User: The target is DNA polymerase-3 subunit alpha (Gram-positive type) from Bacteroidota, possibly a single domain of it.

Target sequence: MICFIDFETSGIDVFKDYPIEFGAVLVDDKLNIIKEFHSFINPDRKRKISSAALKIHGLKKDDLVRMPNSKQVITSFFNEMGHDFKLAGWNISFDVVFLRKLAHQNSMMREYNKINYRHLDIQSISYLYNKMNKNLIDNNSLDNMCKIFNLNRKDKHNALDDAKLTFEIYKKIISTI

Starting minibinder: GFLLTLEEVSALIDYFEDRADALFVRAERAKGAGRLSPAGARRVQAELNEYYDILEPLVSLFHAIEDDEERRRQ

Co-folded model of the target and the binder:
């Protein structure tokens, strides 16, 4: 089985930035979606969040206290999805660092270490696919692969949407083999 | 002034957060093992909401004290 993951984060610095949204799609050996996971992550209740930030995330003030924290999110993830899979994603090394941080910070490394240590990077697979098919692409982005495969990426997309698109790109590429 | 210090409010937030987290983890383990009924799940959520009801004013107080301390430093 393969679990496609995506994180939305406060930034690209893995040492100082934190995850704010997590999406995952568990796929069987026949490429059927068998489970989905989606959650926002409250990074710290002591952290002040502006009214503008609440609107950007689509949150009301009363929802803020009830938004799941990192411990609740990683606990729910392993309970619902298990660990009998290989991780996949768009630039998967980025998302793996944030998943490992969540697990480590919340004493869930026993569960994390049961995941297959080999990962699938769909960005790298797409790079090879484009080279083999001589596609003219300035960059090898998720958006550009969606255009190549006629996959609709919403203007307003979340981490689960992007995890699903990464799976659809993988599925499109694998169908040409 | 405030009835509680920033450190005291912070400790209360941590205390209730830790208890809510422990309850959540126990409930998730019970659900995964098939030992959590729909009625049991509703009771767990009600208890979690009681913790959140306690946490909301503590978080508001924490930020109010923080803001006052910043103003006094200017």
């Amino acid at each position: 089985m393969i679990c496609f993951i995506d994180f939305e984060t406060s930034g690209i610095d893995v040492f100082k930035d934190y995850p704010i949204e997590f999406g995952a799609v568990l796929v069987d050996d026949k490429l059927n979606i068998i489970k989905e996971f989606h959650s926002f992550i409250n990074p710290d209740r002591k952290r002040k969040i502006s009214s503008a930030a609440l609107k950007i995330h689509g949150l009301k003030k009363d929802d803020l206290v009830r938004m799941p924290n990192s411990k609740q999110v990683i606990t729910s993830f392993f309970n619902e999805m298990g660990h009998d899979f290989k991780l996949a994603g768009w630039n998967i090394s980025f998302d793996v660092v944030f998943l490992r941080k969540l697990a480590h910070q919340n004493s869930m490394m026993r569960e994390y270490n049961k995941i297959n240590y080999r990962h699938l990077d769909i960005q790298s697979i797409s790079y090879l696919y484009n080279k083999m098919n001589k596609n003219l692409i300035d960059n090898n982005s998720l958006d550009n692969m969606c255009k190549i495969f006629n996959l609709n990426r919403k203007d307003k997309h979340n981490a689960l949407d992007d995890a699903k698109l990464t799976f659809e790109i993988y599925k499109k590429i694998i169908s040409t083999i | 002034g405030f009835l509680l210090t920033l450190e005291e409010v912070s400790a209360l937030i941590d205390y209730f957060e830790d208890r809510a987290d422990a309850l959540f983890v126990r409930a998730e383990r019970a659900k995964g093992a098939g030992r959590l009924s729909p009625a049991g799940a509703r009771r767990v959520q009600a208890e979690l909401n009681e913790y959140y009801d306690i946490l909301e004013p503590l978080v508001s107080l924490f930020h109010a004290i923080e803001d006052d301390e910043e103003r006094r430093r200017q």

All structures and binding effects discussed here are predictions, not measurements.

How does the binder mutant A20E/D21N fare?

Model: It outperforms the start in silico and becomes the running best. The starting design cannot be placed on the target with confidence, but the mutant docks with both new helix 1 residues engaged. Glu20 forms a salt bridge with target Arg45 and a hydrogen bond to Gln72. Asn21 hydrogen-bonds to target Asn69 and Gln72 and rests against Lys71. This polar network plausibly anchors the helix, though neither edit can be credited separately.

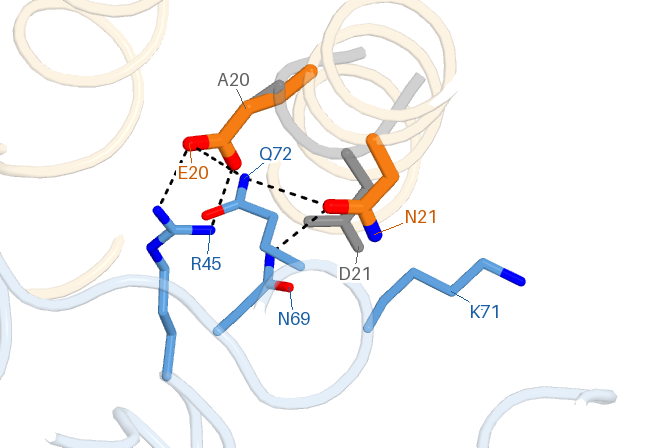
A20E/D21N near target Arg45, Asn69, Lys71 and Gln72, with old side chains in gray, new ones in orange and target residues in blue. Only one of the repeated predictions is pictured each time, with dashes for its possible hydrogen bonds; the discussion ignores those that don't recur across predictions.

User: What happens when Y52L/S60K is added?

Model: The mutant outperforms the running best by a wide margin in silico, so both helix 2 edits are carried forward. Tyr52 lay against target Arg66 and hydrogen-bonded to it, whereas Leu52 keeps only the packing. Binder Val59 also comes to rest on target Val65. Position 60 has no lasting target contact as serine or lysine. The smaller leucine may let the helix settle better, or lysine may stabilize it.

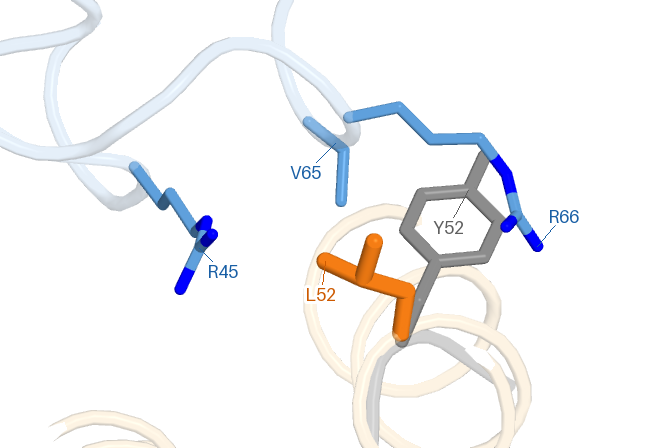
Y52L beside target Arg45, Val65 and Arg66.

User: And L3P?

Model: It performs about the same in silico, and the running best stays. Binder position 3 lies in a loop, where neither leucine nor proline holds on to the target. A loop can probably accept proline's constrained backbone at little cost.

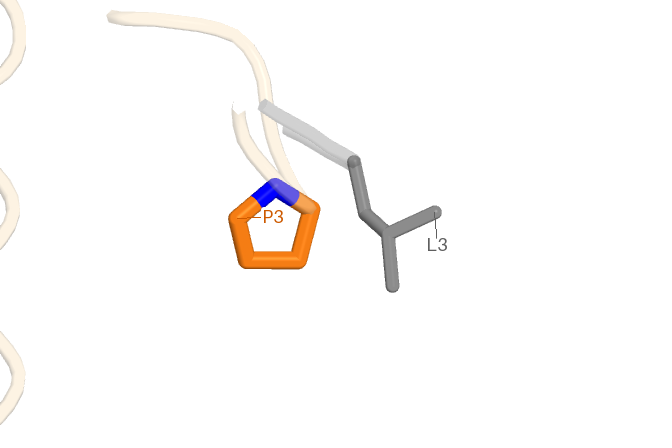
L3P, with no target residue near enough to draw.

User: What does A27G do?

Model: The prediction is essentially unchanged, so the edit is not kept. Neither alanine nor glycine makes steady target contact from this spot in helix 1. Glycine generally loosens a helix, but no clear penalty shows here.

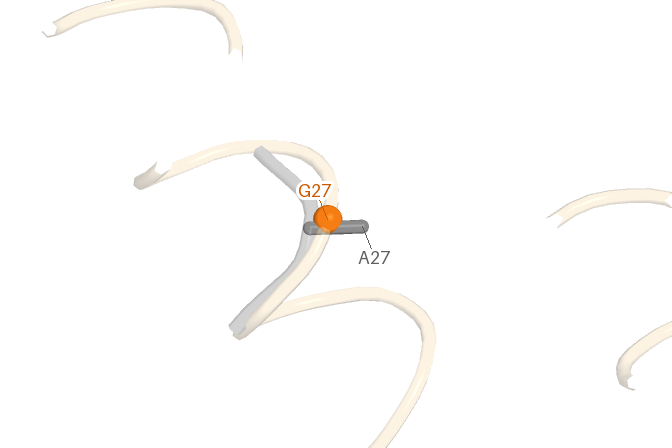
A27G, with no target residue within drawing range.

User: How about I13E/E56W?

Model: This pair underperforms heavily in silico and is dropped. In helix 1, Glu13 lies against target Lys46 as Ile13 did. In helix 2, Trp56 trades Glu56's salt bridge with target Arg66 for packing against Asp62 and Val65. Binder Leu52 also loses its hold on Arg66, while binder Glu66 gains a salt bridge to target Lys48. Releasing Arg66 is a likely cost, although I13E could contribute.

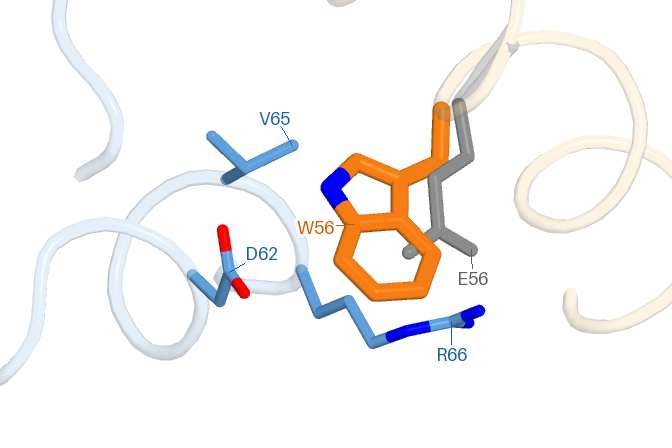
E56W with target Asp62, Val65 and Arg66.

User: What comes of E20D/N49W?

Model: In silico it falls far below the running best, which stays. Asp20 retains the hydrogen bond to target Gln72 but loses the salt bridge to Arg45, and binder Phe24 leaves target Thr75. Position 49 in helix 2 only grazes target Arg66, as asparagine or tryptophan. Aspartate has glutamate's charge on a shorter side chain, so reach may matter at position 20, though the tryptophan cannot be ruled out.

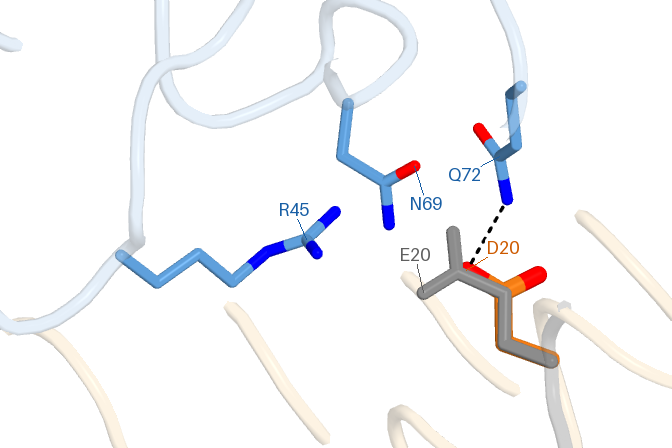
E20D with target Arg45, Asn69 and Gln72.

User: What is the result for E28T?

Model: It roughly matches the running best in silico and is not adopted. In helix 1, Glu28 touches target Thr75 and hydrogen-bonds to Asn79, but sits near the like-charged Glu80. Thr28 avoids that repulsion and nestles against Thr75 and Asn79, keeping only the backbone hydrogen bond. Binder Val25 also replaces Phe24 against Thr75. The gains and losses may simply cancel.

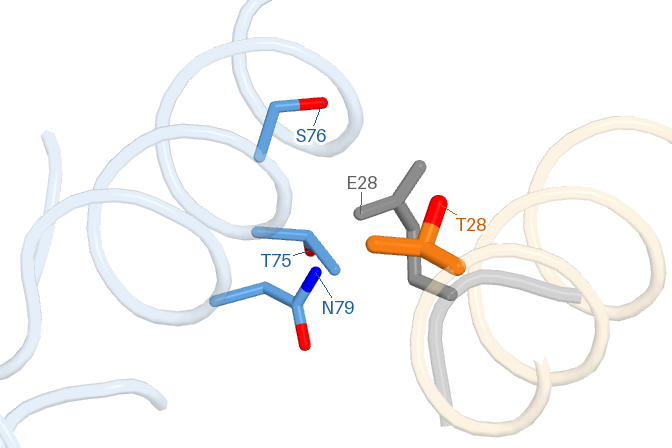
E28T beside target Thr75, Ser76 and Asn79.

User: And the combination F24H/E28T?

Model: That mutant underperforms in silico, so it is set aside. Phe24 in helix 1 leans on target Gln72 and Thr75. His24 keeps Gln72, loses Thr75 and hydrogen-bonds to target Ser76. Thr28 behaves as before, and binder Glu56 adds packing with target Arg66. Because E28T alone is neutral, the histidine is the likely cause, perhaps because a larger, less polar ring suits this surface.

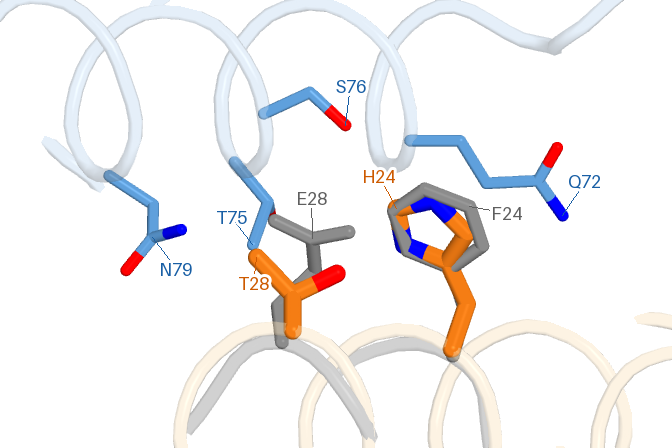
F24H/E28T with target Gln72, Thr75, Ser76 and Asn79.

User: How does P57A compare?

Model: P57A outperforms the running best in silico and is carried forward. Neither residue makes steady target contact. Elsewhere, binder His63 moves its hydrogen bond from the backbone of target Arg45 to that of Lys46 and stops packing against Lys46, while binder Phe24 parts from target Thr75. These shifts do not readily explain the gain. Proline lacks the backbone NH that helical hydrogen bonding needs, so alanine probably makes helix 2 more regular.

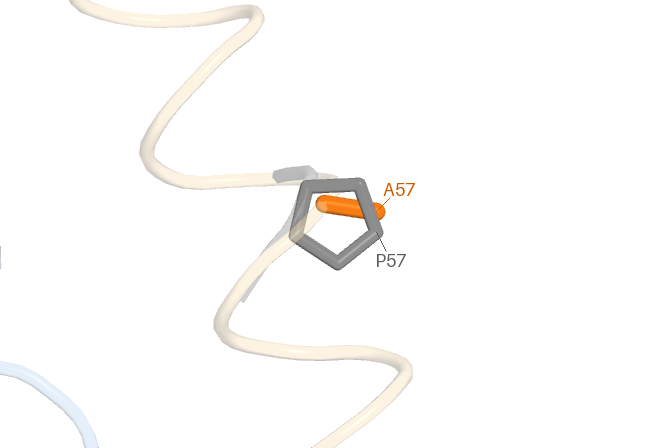
P57A, with no target residue close enough to show.

User: On that background, what about E20Y?

Model: It underperforms by a large margin in silico, and Glu20 stays. Tyrosine still hydrogen-bonds to target Gln72 and also lies against it, but the salt bridge to Arg45 is gone. Binder Leu55, Glu56 and His63 gain packing with target Arg45, Arg66 and Lys46 respectively, while His63 loses its bond to the Lys46 backbone. This lone edit suggests that added packing cannot replace the negative charge facing Arg45.

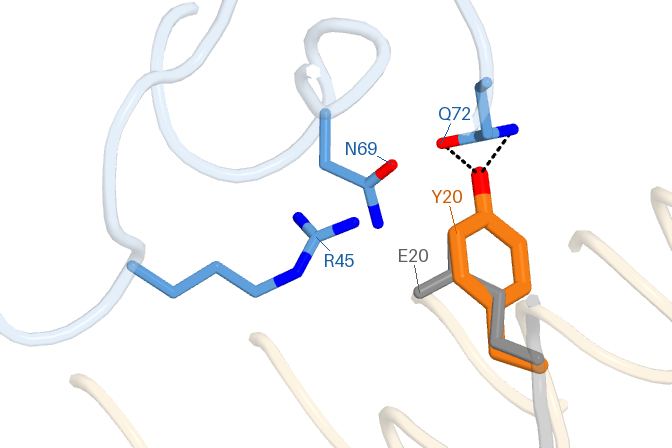
E20Y near target Arg45, Asn69 and Gln72.

User: What does F24Y/L55R give?

Model: The mutant underperforms in silico and is not kept. Tyr24 preserves the contact with target Gln72 and adds a hydrogen bond to Ser76. In helix 2, Leu55 only brushed target Arg45 and Val65, whereas Arg55 presses on Val65 and hydrogen-bonds to the backbones of target Val65 and Met67. Binder Ile13 shifts from target Lys46 to Arg45, and binder Leu52 and Glu56 gain contact with target Arg66. These contacts alone do not explain the loss. Positive charge near the target's arginines may be costly, as may a more polar ring at position 24.

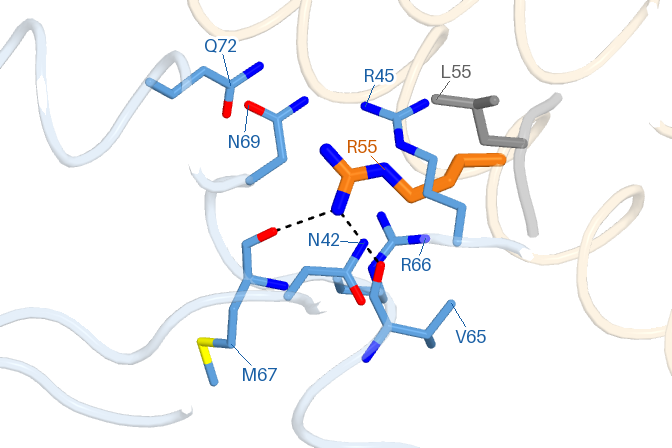
L55R among target residues including Arg45, Val65, Arg66 and Met67.

User: And D67T?

Model: In silico, D67T underperforms the running best, so aspartate remains. Asp67 in helix 2 forms a salt bridge with target Lys48, which threonine reduces to a hydrogen bond. Binder His63 also swaps its bond to the backbone of target Lys46 for packing. Lys48 appears to prefer a charged partner.

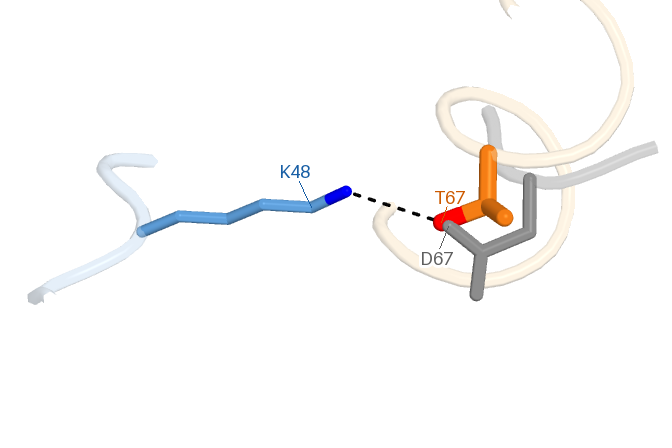
D67T beside target Lys48.

User: How does I13L/E20T turn out?

Model: It underperforms severely in silico and is discarded. Leu13 touches target Lys46 just as isoleucine did. Thr20, however, loses the salt bridge to target Arg45 and the hydrogen bond to Gln72, which it now scarcely reaches. Binder Phe24, Leu55 and Glu56 gain packing, while His63 loses its bond to the target backbone. Position 20 is the likelier cause, in line with E20Y, though I13L is not tested alone.

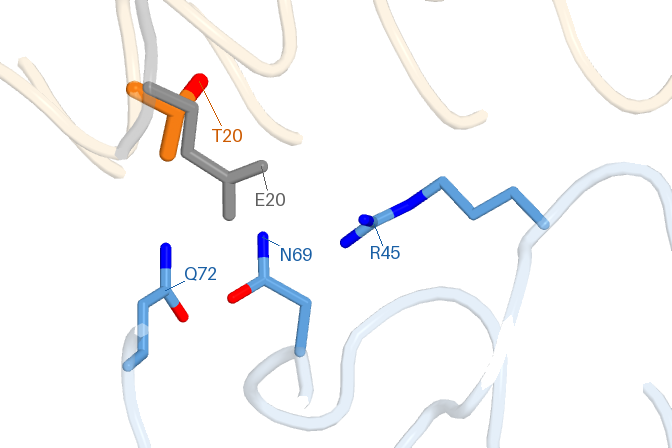
E20T with target Arg45, Asn69 and Gln72.

User: What about V25S?

Model: This mutant greatly underperforms in silico, leaving the running best in place. Val25 in helix 1 only skims target Lys71 and Thr75, and serine makes no lasting contact. Its neighbors change too: binder Asn21 and Glu28 stop packing against Lys71 and Thr75 respectively. Binder Leu55 and His63 rearrange around target Arg45 and Lys46. Valine's nonpolar bulk may therefore help seat the helix, despite its light direct contact.

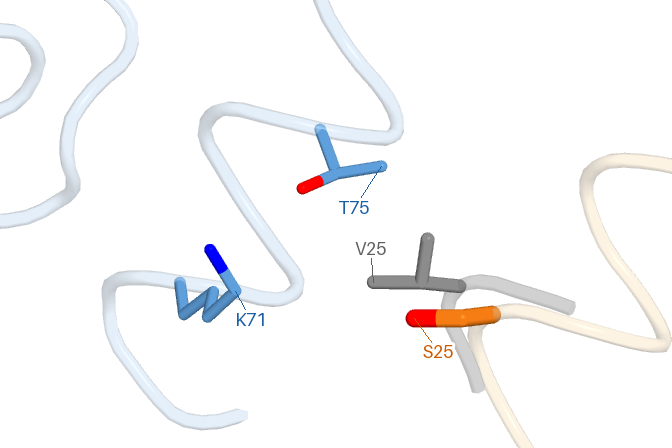
V25S near target Lys71 and Thr75.

User: What is predicted for E17K/D53E?

Model: A steep drop: it underperforms in silico and is not adopted. In the running best, Glu17 in helix 1 forms a salt bridge with target Arg45, and Asp53 in helix 2 forms one with target Arg66. The mutant has no reliable docked arrangement, so its contacts cannot be read. Lysine would be expected to repel Arg45, but lengthening residue 53 could also hurt.

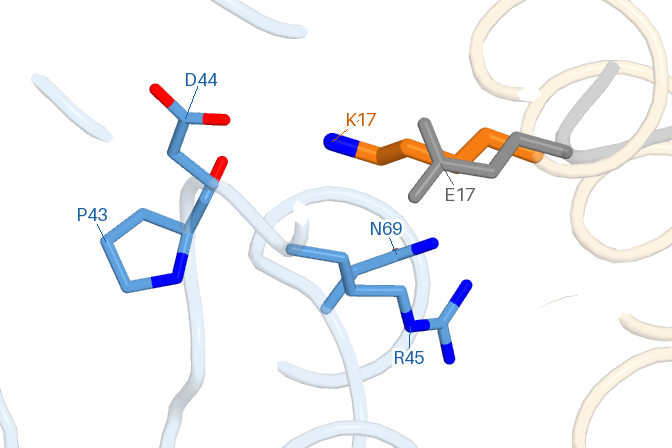
E17K laid onto the earlier design's pose, with target Pro43, Asp44, Arg45 and Asn69.

User: And E17Y/E20H?

Model: It also underperforms by a long way in silico, and both glutamates stay. They each pair with target Arg45, and Glu20 also hydrogen-bonds to target Gln72. With tyrosine and histidine in their place, the binder's position becomes uncertain. Neither ring normally carries a negative charge, which plausibly deprives Arg45 of its partners.

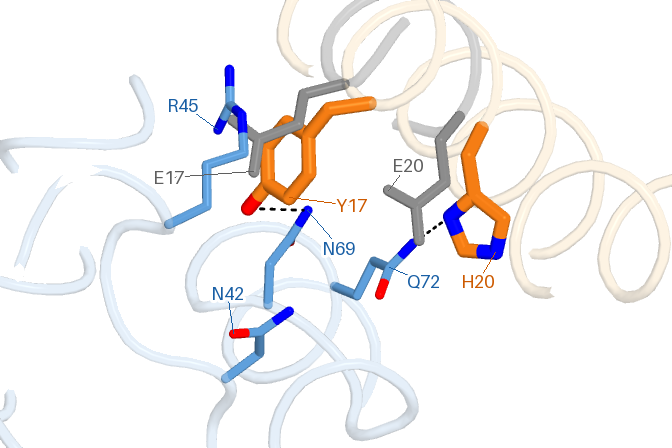
E17Y/E20H with target Asn42, Arg45, Asn69 and Gln72.

User: How does F24H/N49Q do?

Model: The pair strongly underperforms the running best in silico and is not kept. Where Phe24 rested on target Gln72, His24 touches Gln72 and Thr75 and hydrogen-bonds to target Ser76 and the Gln72 backbone. Gln49 turns a glancing contact with target Arg66 into a hydrogen bond. Binder Glu20 and Glu28 also gain contacts, and His63 shifts its bond to the backbone of target Arg45. The richer contacts do not account for the result. New hydrogen bonds may fail to repay the cost of taking polar groups out of water, but the edits cannot be separated.

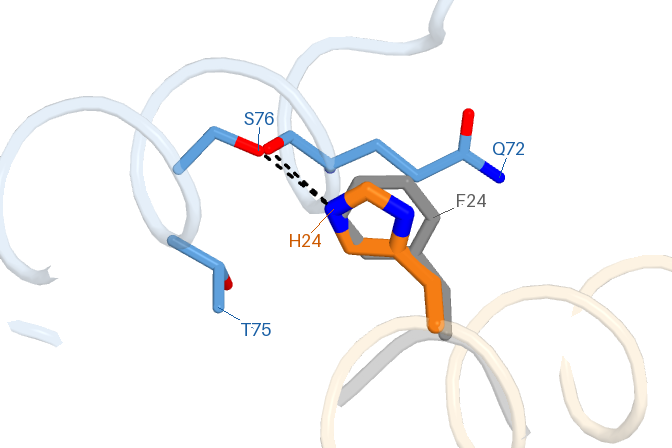
F24H beside target Gln72, Thr75 and Ser76.

User: Which design is best overall?

Model: The one carrying A20E/D21N/Y52L/P57A/S60K, which far outperforms the start in silico and has a confidently predicted interface.

Its sequence: GFLLTLEEVSALIDYFEDRENALFVRAERAKGAGRLSPAGARRVQAELNEYLDILEALVKLFHAIEDDEERRRQ

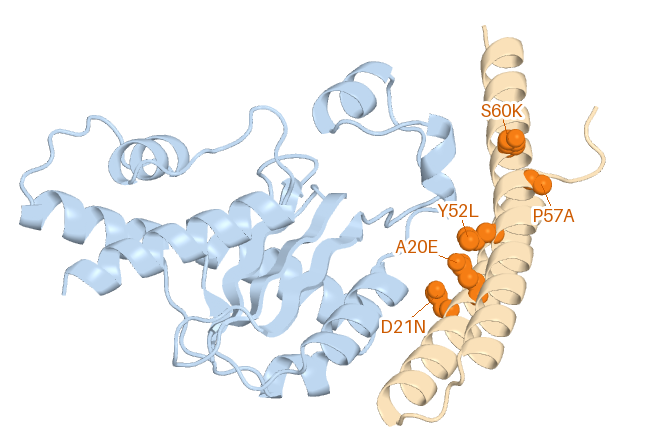
The whole final complex, with the target in pale blue, the binder in pale orange and side chains that differ from the start as orange spheres.

User: What does this target want from a binder?

Model: The predictions favor acidic side chains facing the target's basic patch. On binder helix 1, Asp14 pairs with target Lys46, and Glu17 and Glu20 with Arg45. On helix 2, Asp53 and Glu56 pair with target Arg66, and Asp67 with Lys48. Single edits support Glu20 and Asp67 most directly. Polar binder residues add hydrogen bonds: Asn21 to target Asn69 and Gln72, Ser10 and His63 to Lys46, and Glu28, where threonine serves about as well, to Asn79.

Around these, the models favor nonpolar side chains: binder Ile13 and Phe62 against target Lys46, Phe24 against Gln72, Leu52 against Arg66, and Val59 against Arg45 and Val65. They also prefer valine to serine at binder position 25 and alanine to proline at 57.

The predictions argue against neutralizing or reversing the salt-bridging acids, and probably against shortening Glu20. Polar rings at binder position 24 and arginine at 55 also look unfavorable despite their added hydrogen bonds, though that evidence comes only from paired edits.